# Substitutions in a nanobody against a DUF4258 domain-containing protein

The target was a DUF4258 domain-containing protein from Eubacteriales.

Target sequence: MENDILQEITRITRENGFRLTGHARDQMTARKLNTSLVKDILLNPRRLIRVDCRENDTYYKIQGGRFNRKLAVVIKDKVIVVTVM

Starting nanobody, numbered sequentially rather than by an antibody scheme: QVQLQESGGGLVQAGGSLRLSCAASGRTSSTIIYGWFRQAPGKEREFVAAVFVSLGTTYYADSVKGRFTISRDNAKNTVFLQMNSLKPEDTAVYYCAGASSVQSYRRPEEYDYWGKGTQVTVSS

All structures and binding effects described here were computed, not measured.

## Trial 1: valine in place of Leu55

The Val55 variant's predicted affinity fell sharply relative to the parent sequence, meaning the best design so far, here the starting nanobody. Leu55, in the binder's CDR2 loop, had rested against target Glu8, Tyr60 and Ile75. The variant could not be placed reliably on the target, perhaps because valine was too short to reach that patch. Leucine stayed.

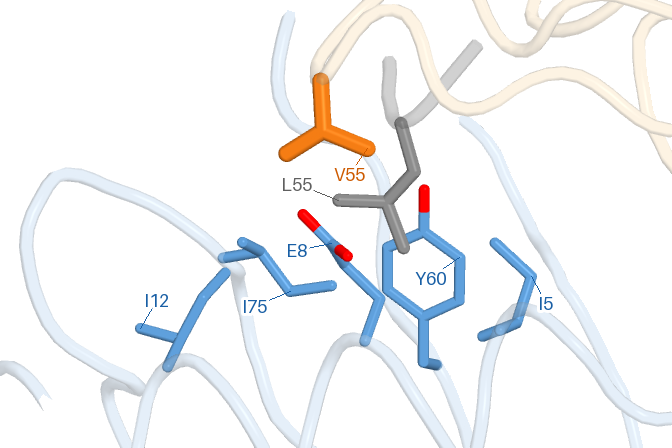
Valine in place of binder Leu55 near target Glu8, Tyr60 and Ile75, with the old side chain gray, the new one orange and target residues blue. Throughout, dashed lines are the polar contacts of just the one model drawn; only those that persist from model to model count as bonds in the text.

## Trial 2: tryptophan in place of Ser29

Introducing tryptophan at CDR1 position 29 left predicted affinity about the same. Serine had hydrogen-bonded to target Asn56, whereas the indole only grazed Asn56 and Cys53. Binder Ser30 also lost contact with target Cys53, and binder Arg106 lost its salt bridge to target Glu2. These interactions appeared dispensable, but the substitution offered no advantage and was not kept.

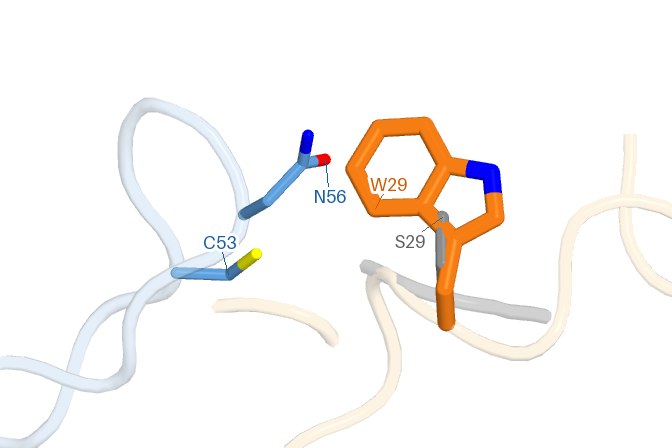
Tryptophan in place of binder Ser29, with target Cys53 and Asn56.

## Trial 3: leucine in place of Ser100

Modelling indicated that leucine at CDR3 position 100 greatly weakened the interface. Ser100 had formed a backbone-to-backbone hydrogen bond with Cys53, in a target strand, and the variant had no dependable binding pose. Leucine has the same backbone groups, so its bulk may have crowded the pairing or reshaped the loop. Serine was retained.

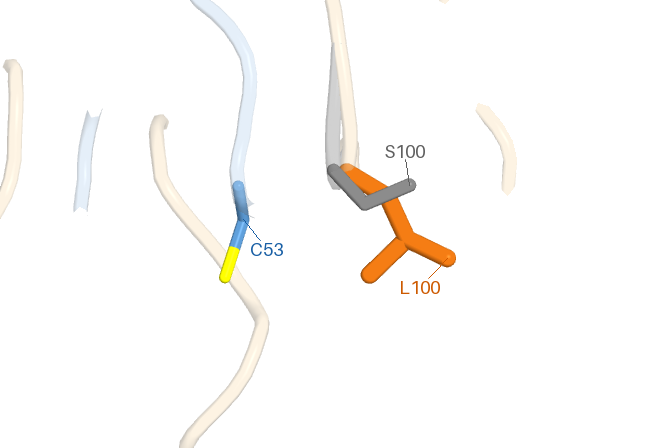
Leucine in place of binder Ser100, with target Cys53.

## Trial 4: histidine in place of Ile32

With histidine at CDR1 position 32, predicted affinity was severely compromised. Ile32 had lain against target Val51, Cys53 and Thr58, a largely nonpolar strand surface. No convincing complex emerged for the variant, which was discarded. A flat, polar ring was probably a poor replacement for a branched hydrocarbon there.

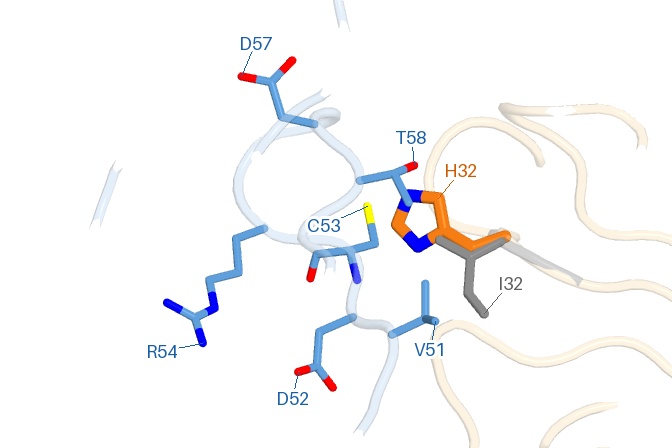
Histidine in place of binder Ile32, overlaid on the parent pose beside target Val51, Cys53 and Thr58.

## Trial 5: arginine in place of Ile32

The Arg32 variant's predicted affinity dropped steeply. Its position on the target was uncertain, leaving nothing to compare with isoleucine's packing on target Val51, Cys53 and Thr58. Like histidine, arginine was both larger and more polar, so either property could have been responsible. Isoleucine remained.

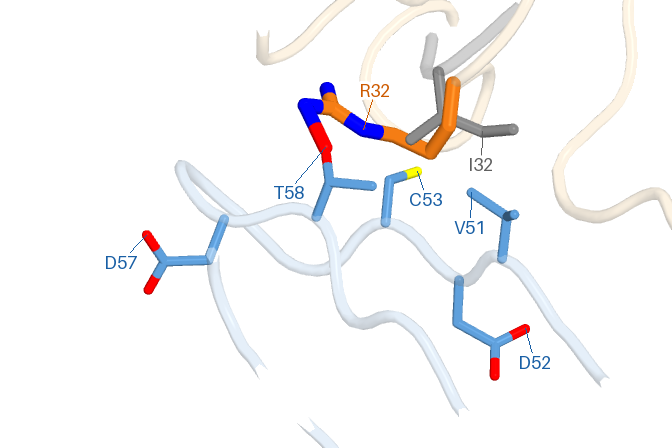
Arginine in place of binder Ile32, with target Val51, Cys53 and Thr58.

## Trial 6: aspartate in place of Ser54

Introducing aspartate at CDR2 position 54 greatly increased predicted affinity. Serine had touched only target Thr58. Aspartate kept that contact, reached target Tyr60 and hydrogen-bonded to it. A carboxylate is a good acceptor for a tyrosine hydroxyl, and the bond plausibly anchored the loop beside the patch occupied by binder Leu55. This variant became the parent sequence.

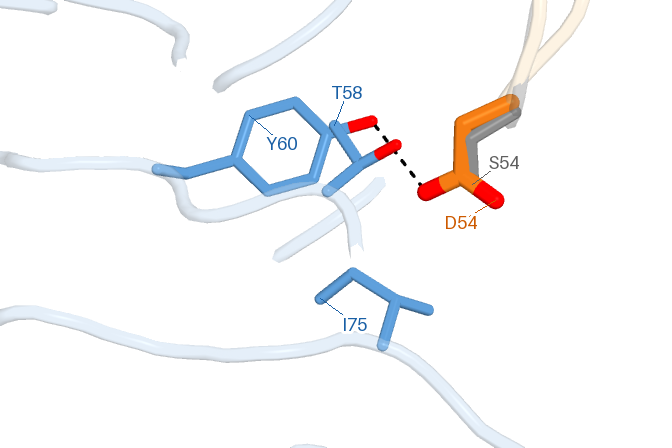
Aspartate in place of binder Ser54, with target Thr58, Tyr60 and Ile75.

## Trial 7: glycine in place of Leu55

In the model, glycine at position 55 weakened the interface drastically. The parent's leucine had pressed against target Tyr60 and Ile75, and without it no trustworthy pose was found, even with binder Asp54 present. Glycine offered no side chain to cover these hydrophobic residues and may also have loosened CDR2. It was not kept.

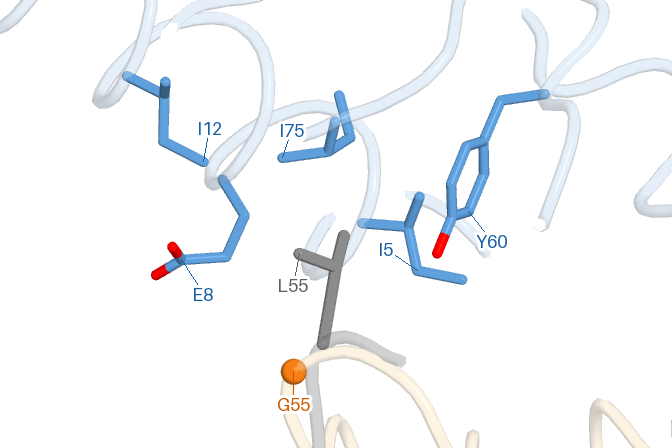
Glycine in place of binder Leu55, overlaid on the parent pose beside target Tyr60 and Ile75.

## Trial 8: arginine in place of Gln103

With arginine at CDR3 position 103, predicted affinity improved. Both glutamine and arginine lay against target Arg50, but the substitution brought two positive charges close together. Nearby, binder Ser101 exchanged its hydrogen bond to target Asp52 for a packing contact. Arginine side chains can stack despite their charge, though these contacts did not clearly explain the gain. Arg103 joined Asp54 in the parent sequence.

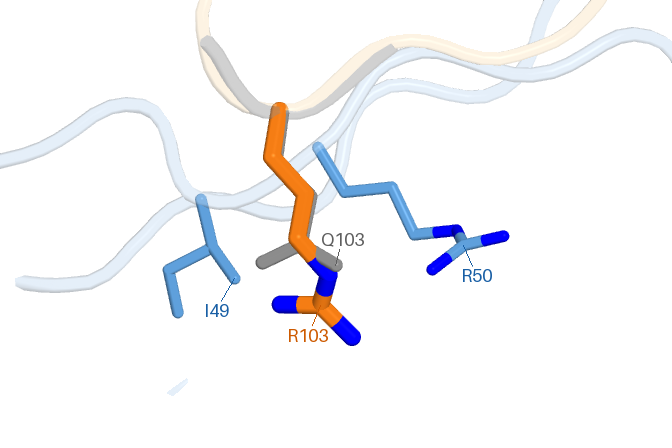
Arginine in place of binder Gln103, with target Ile49 and Arg50.

## Trial 9: phenylalanine in place of Tyr59

The Phe59 variant's predicted affinity decreased. Tyr59, in CDR2, had packed against target Met1, Glu2, Asp4 and Ile5 while hydrogen-bonding to the backbone of Met1 and Ile5. Phenylalanine preserved the packing but lost the hydrogen bonding. Since the two residues differ only by a hydroxyl, that group appeared to matter, and tyrosine was retained.

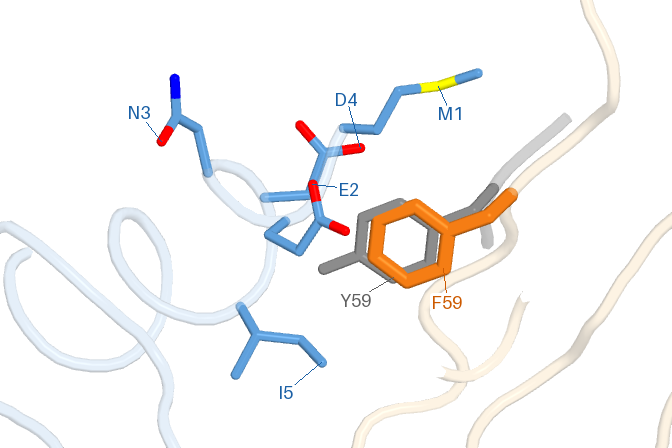
Phenylalanine in place of binder Tyr59, with target Met1 through Ile5.

## Trial 10: isoleucine in place of Tyr59

Introducing isoleucine at position 59 lowered predicted affinity. It only brushed target Met1, giving up tyrosine's hydrogen bonding and nearly all its packing along the start of the target chain. A short, branched side chain apparently could not span that distance. The parent sequence was unchanged.

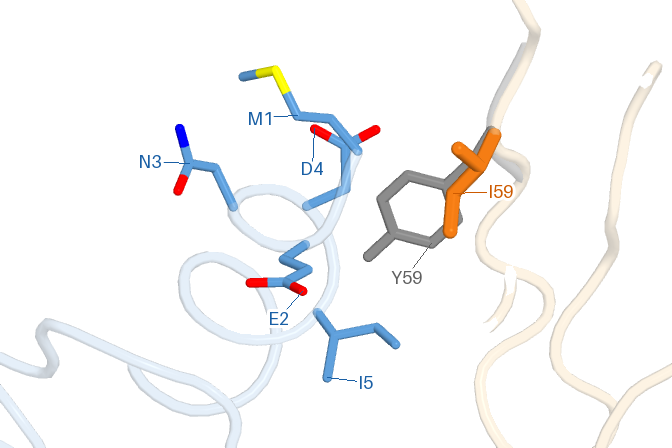
Isoleucine in place of binder Tyr59, with target Met1 through Ile5.

## Trial 11: isoleucine in place of Phe52

Modelling suggested that isoleucine at CDR2 position 52 severely weakened the interface. Phe52 had bridged Ile5 in the target's helix and Val51 in its strand. The variant did not settle into a reliable pose and was dropped. Hydrophobicity alone seemed insufficient, pointing to a need for the ring's size or shape.

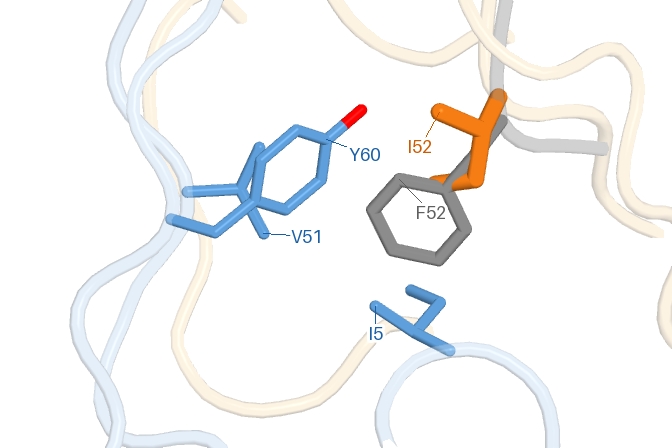
Isoleucine in place of binder Phe52, with target Ile5, Val51 and Tyr60.

## Trial 12: glycine in place of Thr57

With glycine at CDR2 position 57, predicted affinity was heavily compromised. Threonine had sat against target Asp4 and Ile5, while glycine scarcely reached Asn3 and Ile5.

The surrounding contacts shifted too. Binder Leu55 picked up target Ile5, the binder's own Thr58 hydrogen-bonded to the backbone of target Met1 and Asn3, and binder Tyr105 lost its packing on target Glu2. The new bonds apparently did not compensate for the lost packing or added flexibility, and threonine stayed.

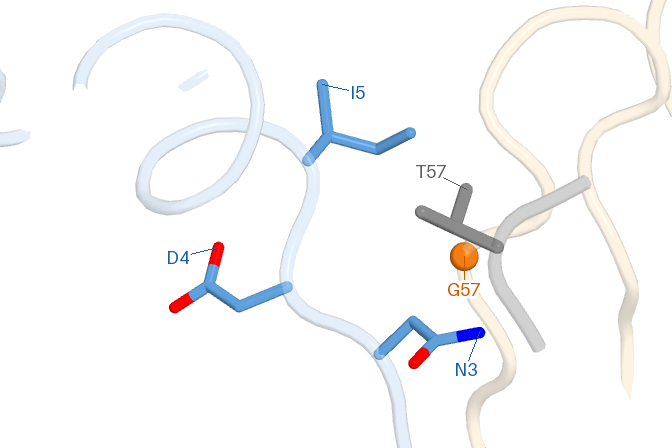
Glycine in place of binder Thr57, with target Asn3, Asp4 and Ile5.

## Trial 13: alanine in place of Tyr59

The Ala59 variant's predicted affinity declined, and it was set aside. Of tyrosine's contacts, only packing on target Met1 survived. Phenylalanine, isoleucine and alanine had kept very different amounts of packing, yet all incurred a broadly similar penalty. Their shared loss, hydrogen bonding to the target backbone, was the likeliest cause.

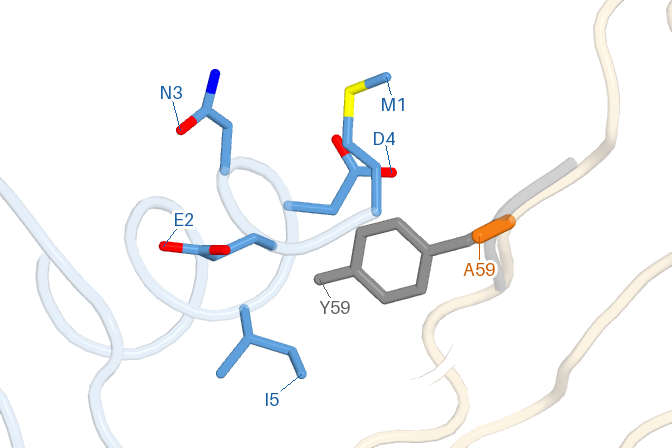
Alanine in place of binder Tyr59, with target Met1 through Ile5.

## Trial 14: tryptophan in place of Leu55

Introducing tryptophan at position 55 sharply reduced predicted affinity. Leucine's fit against target Glu8, Tyr60 and Ile75 gave way to an uncertain pose, so leucine was kept. Taken with valine and glycine, this suggested a site of limited size, which smaller residues underfilled and an indole overfilled.

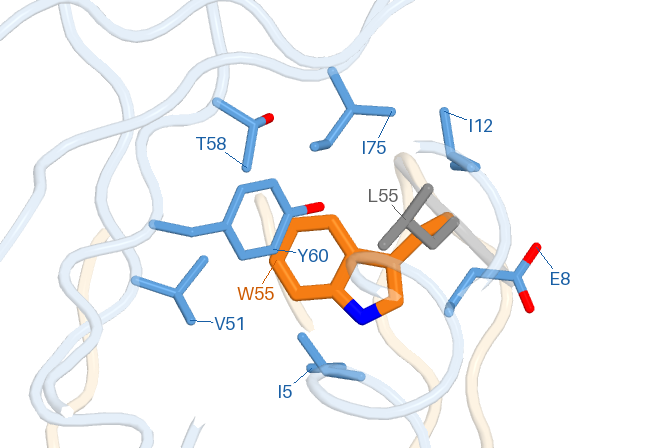
Tryptophan in place of binder Leu55, overlaid on the parent pose beside target Glu8, Tyr60 and Ile75.

## Trial 15: lysine in place of Tyr105

In the model, lysine at CDR3 position 105 greatly weakened the interface. Tyr105 had lain against target Met1 and Glu2. Although lysine could in principle pair with the glutamate, no credible complex resulted. The broad aromatic surface probably mattered more than a complementary charge, and tyrosine remained.

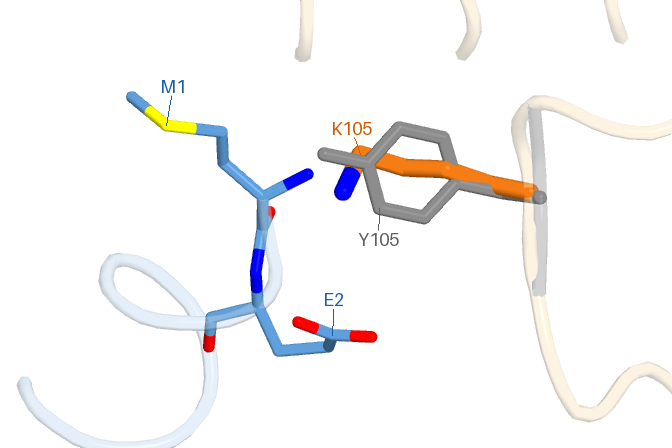
Lysine in place of binder Tyr105, overlaid on the parent pose beside target Met1 and Glu2.

## Trial 16: aspartate in place of Phe52

With aspartate at binder position 52, predicted affinity was severely compromised. The variant, which lacked a dependable pose, was discarded. It removed the ring that had covered target Ile5 and Val51 and put a charge where nonpolar groups had met. Like the isoleucine trial, it suggested that this site needed a large hydrophobic side chain.

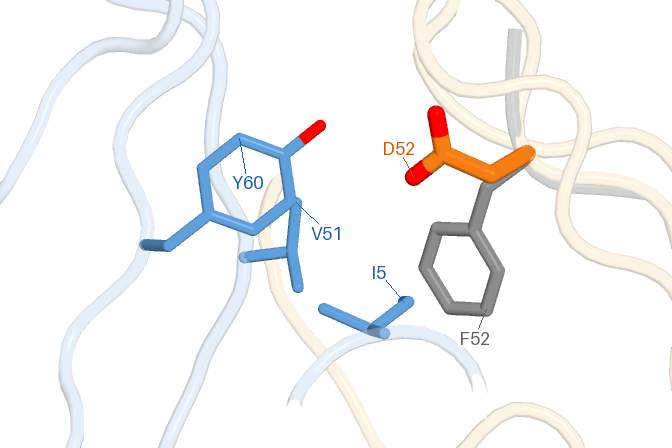
Aspartate in place of binder Phe52, overlaid on the parent pose beside target Ile5, Val51 and Tyr60.

## Trial 17: glutamate in place of Arg106

The Glu106 variant's predicted affinity was essentially maintained. This CDR3 arginine had formed a salt bridge with target Glu2 in the starting design, but in the parent sequence it merely skimmed target Met1. Glutamate made no consistent contact. Tolerance of a charge reversal suggested that the position contributed little, and arginine was left in place.

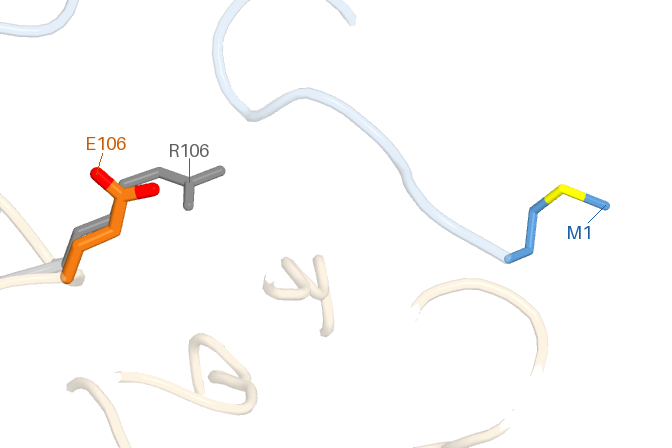
Glutamate in place of binder Arg106, with target Met1.

## Trial 18: serine in place of Asp54

Reintroducing serine at position 54 greatly decreased predicted affinity. Aspartate had packed against target Thr58 and Tyr60 and hydrogen-bonded to the latter. Without it the complex could not be modelled with confidence, although binder Arg103 was still present. The reversal supported the importance of the link to Tyr60, and Asp54 stayed.

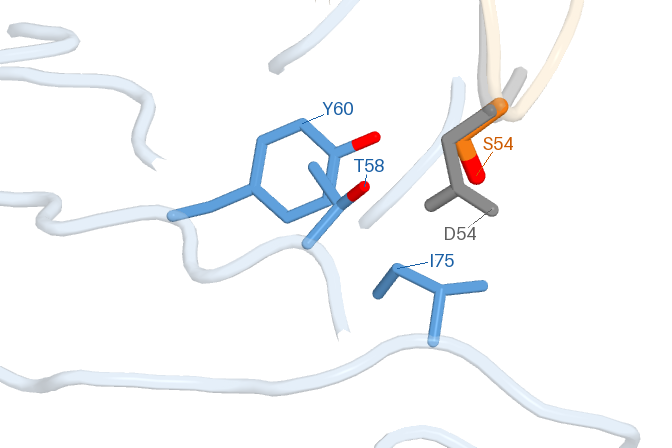
Serine in place of binder Asp54, overlaid on the parent pose beside target Thr58, Tyr60 and Ile75.

## Trial 19: isoleucine in place of Leu55

Modelling indicated that isoleucine at position 55 weakened the interface, though less than valine, glycine or tryptophan had. It kept leucine's contacts with target Glu8 and Ile75 but traded Tyr60 for Ile5, while binder Tyr105 lost its packing on target Glu2. Matching leucine's volume seemed to preserve a pose, but branching nearer the backbone apparently cost the fit against Tyr60. Leucine was retained.

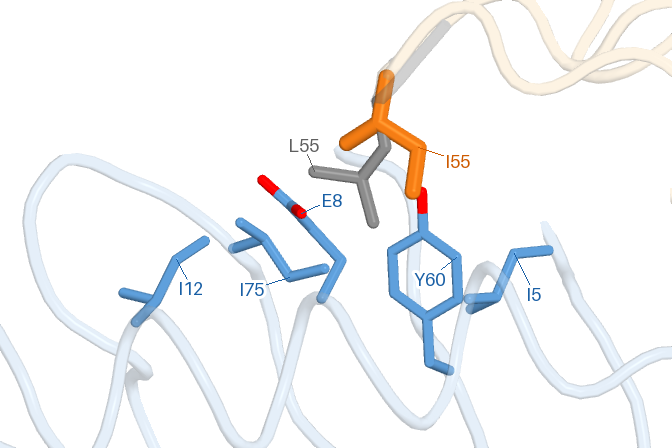
Isoleucine in place of binder Leu55, with target Ile5, Glu8, Tyr60 and Ile75.

## The final design

The best design carried aspartate in place of Ser54 and arginine in place of Gln103. It was predicted to bind far better than the starting nanobody, with a confidently modelled interface.

Final sequence: QVQLQESGGGLVQAGGSLRLSCAASGRTSSTIIYGWFRQAPGKEREFVAAVFVDLGTTYYADSVKGRFTISRDNAKNTVFLQMNSLKPEDTAVYYCAGASSVRSYRRPEEYDYWGKGTQVTVSS

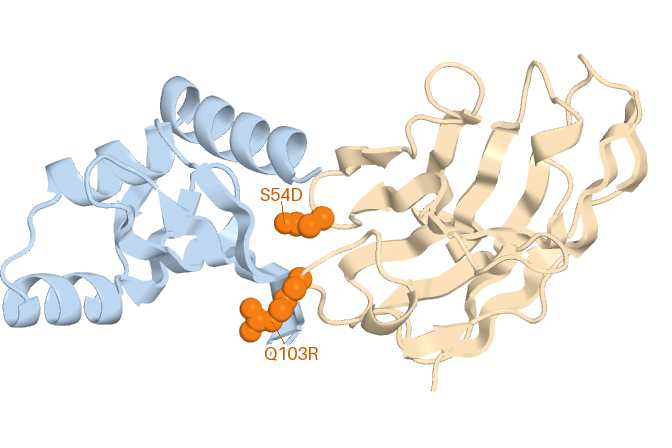
The final complex, with the target pale blue, the binder pale orange and the substituted side chains, Asp54 and Arg103, as orange spheres.

## What the predictions favored for this target

The predictions favored closely fitted nonpolar side chains across the target's helix and strands. These were binder Ile32 on target Val51, Cys53 and Thr58, binder Phe52 between target Ile5 and Val51, and binder Leu55 against target Glu8, Tyr60 and Ile75. At the start of the target chain, they favored binder Thr57 against Asp4 and Ile5, and the ring of binder Tyr105 against Met1 and Glu2.

The preferred polar groups were aspartate at binder position 54, bonded to target Tyr60, and the hydroxyl of binder Tyr59, bonded to the target backbone. In CDR3, Ser100 and Val102 paired through their backbones with target Cys53 and Val51, and the small serine was preferred to leucine at 100. Arginine was favored over glutamine at binder position 103, beside target Arg50, for reasons that remained unclear. Binder positions 29 and 106 each tolerated the one substitution tried.

The changes to avoid, on these predictions, were large polar residues at binder position 32, loss of the ring at 52 or 105, a return to serine at 54, any change of size or branching at 55, glycine at 57, loss of the hydroxyl at 59, and added bulk at 100.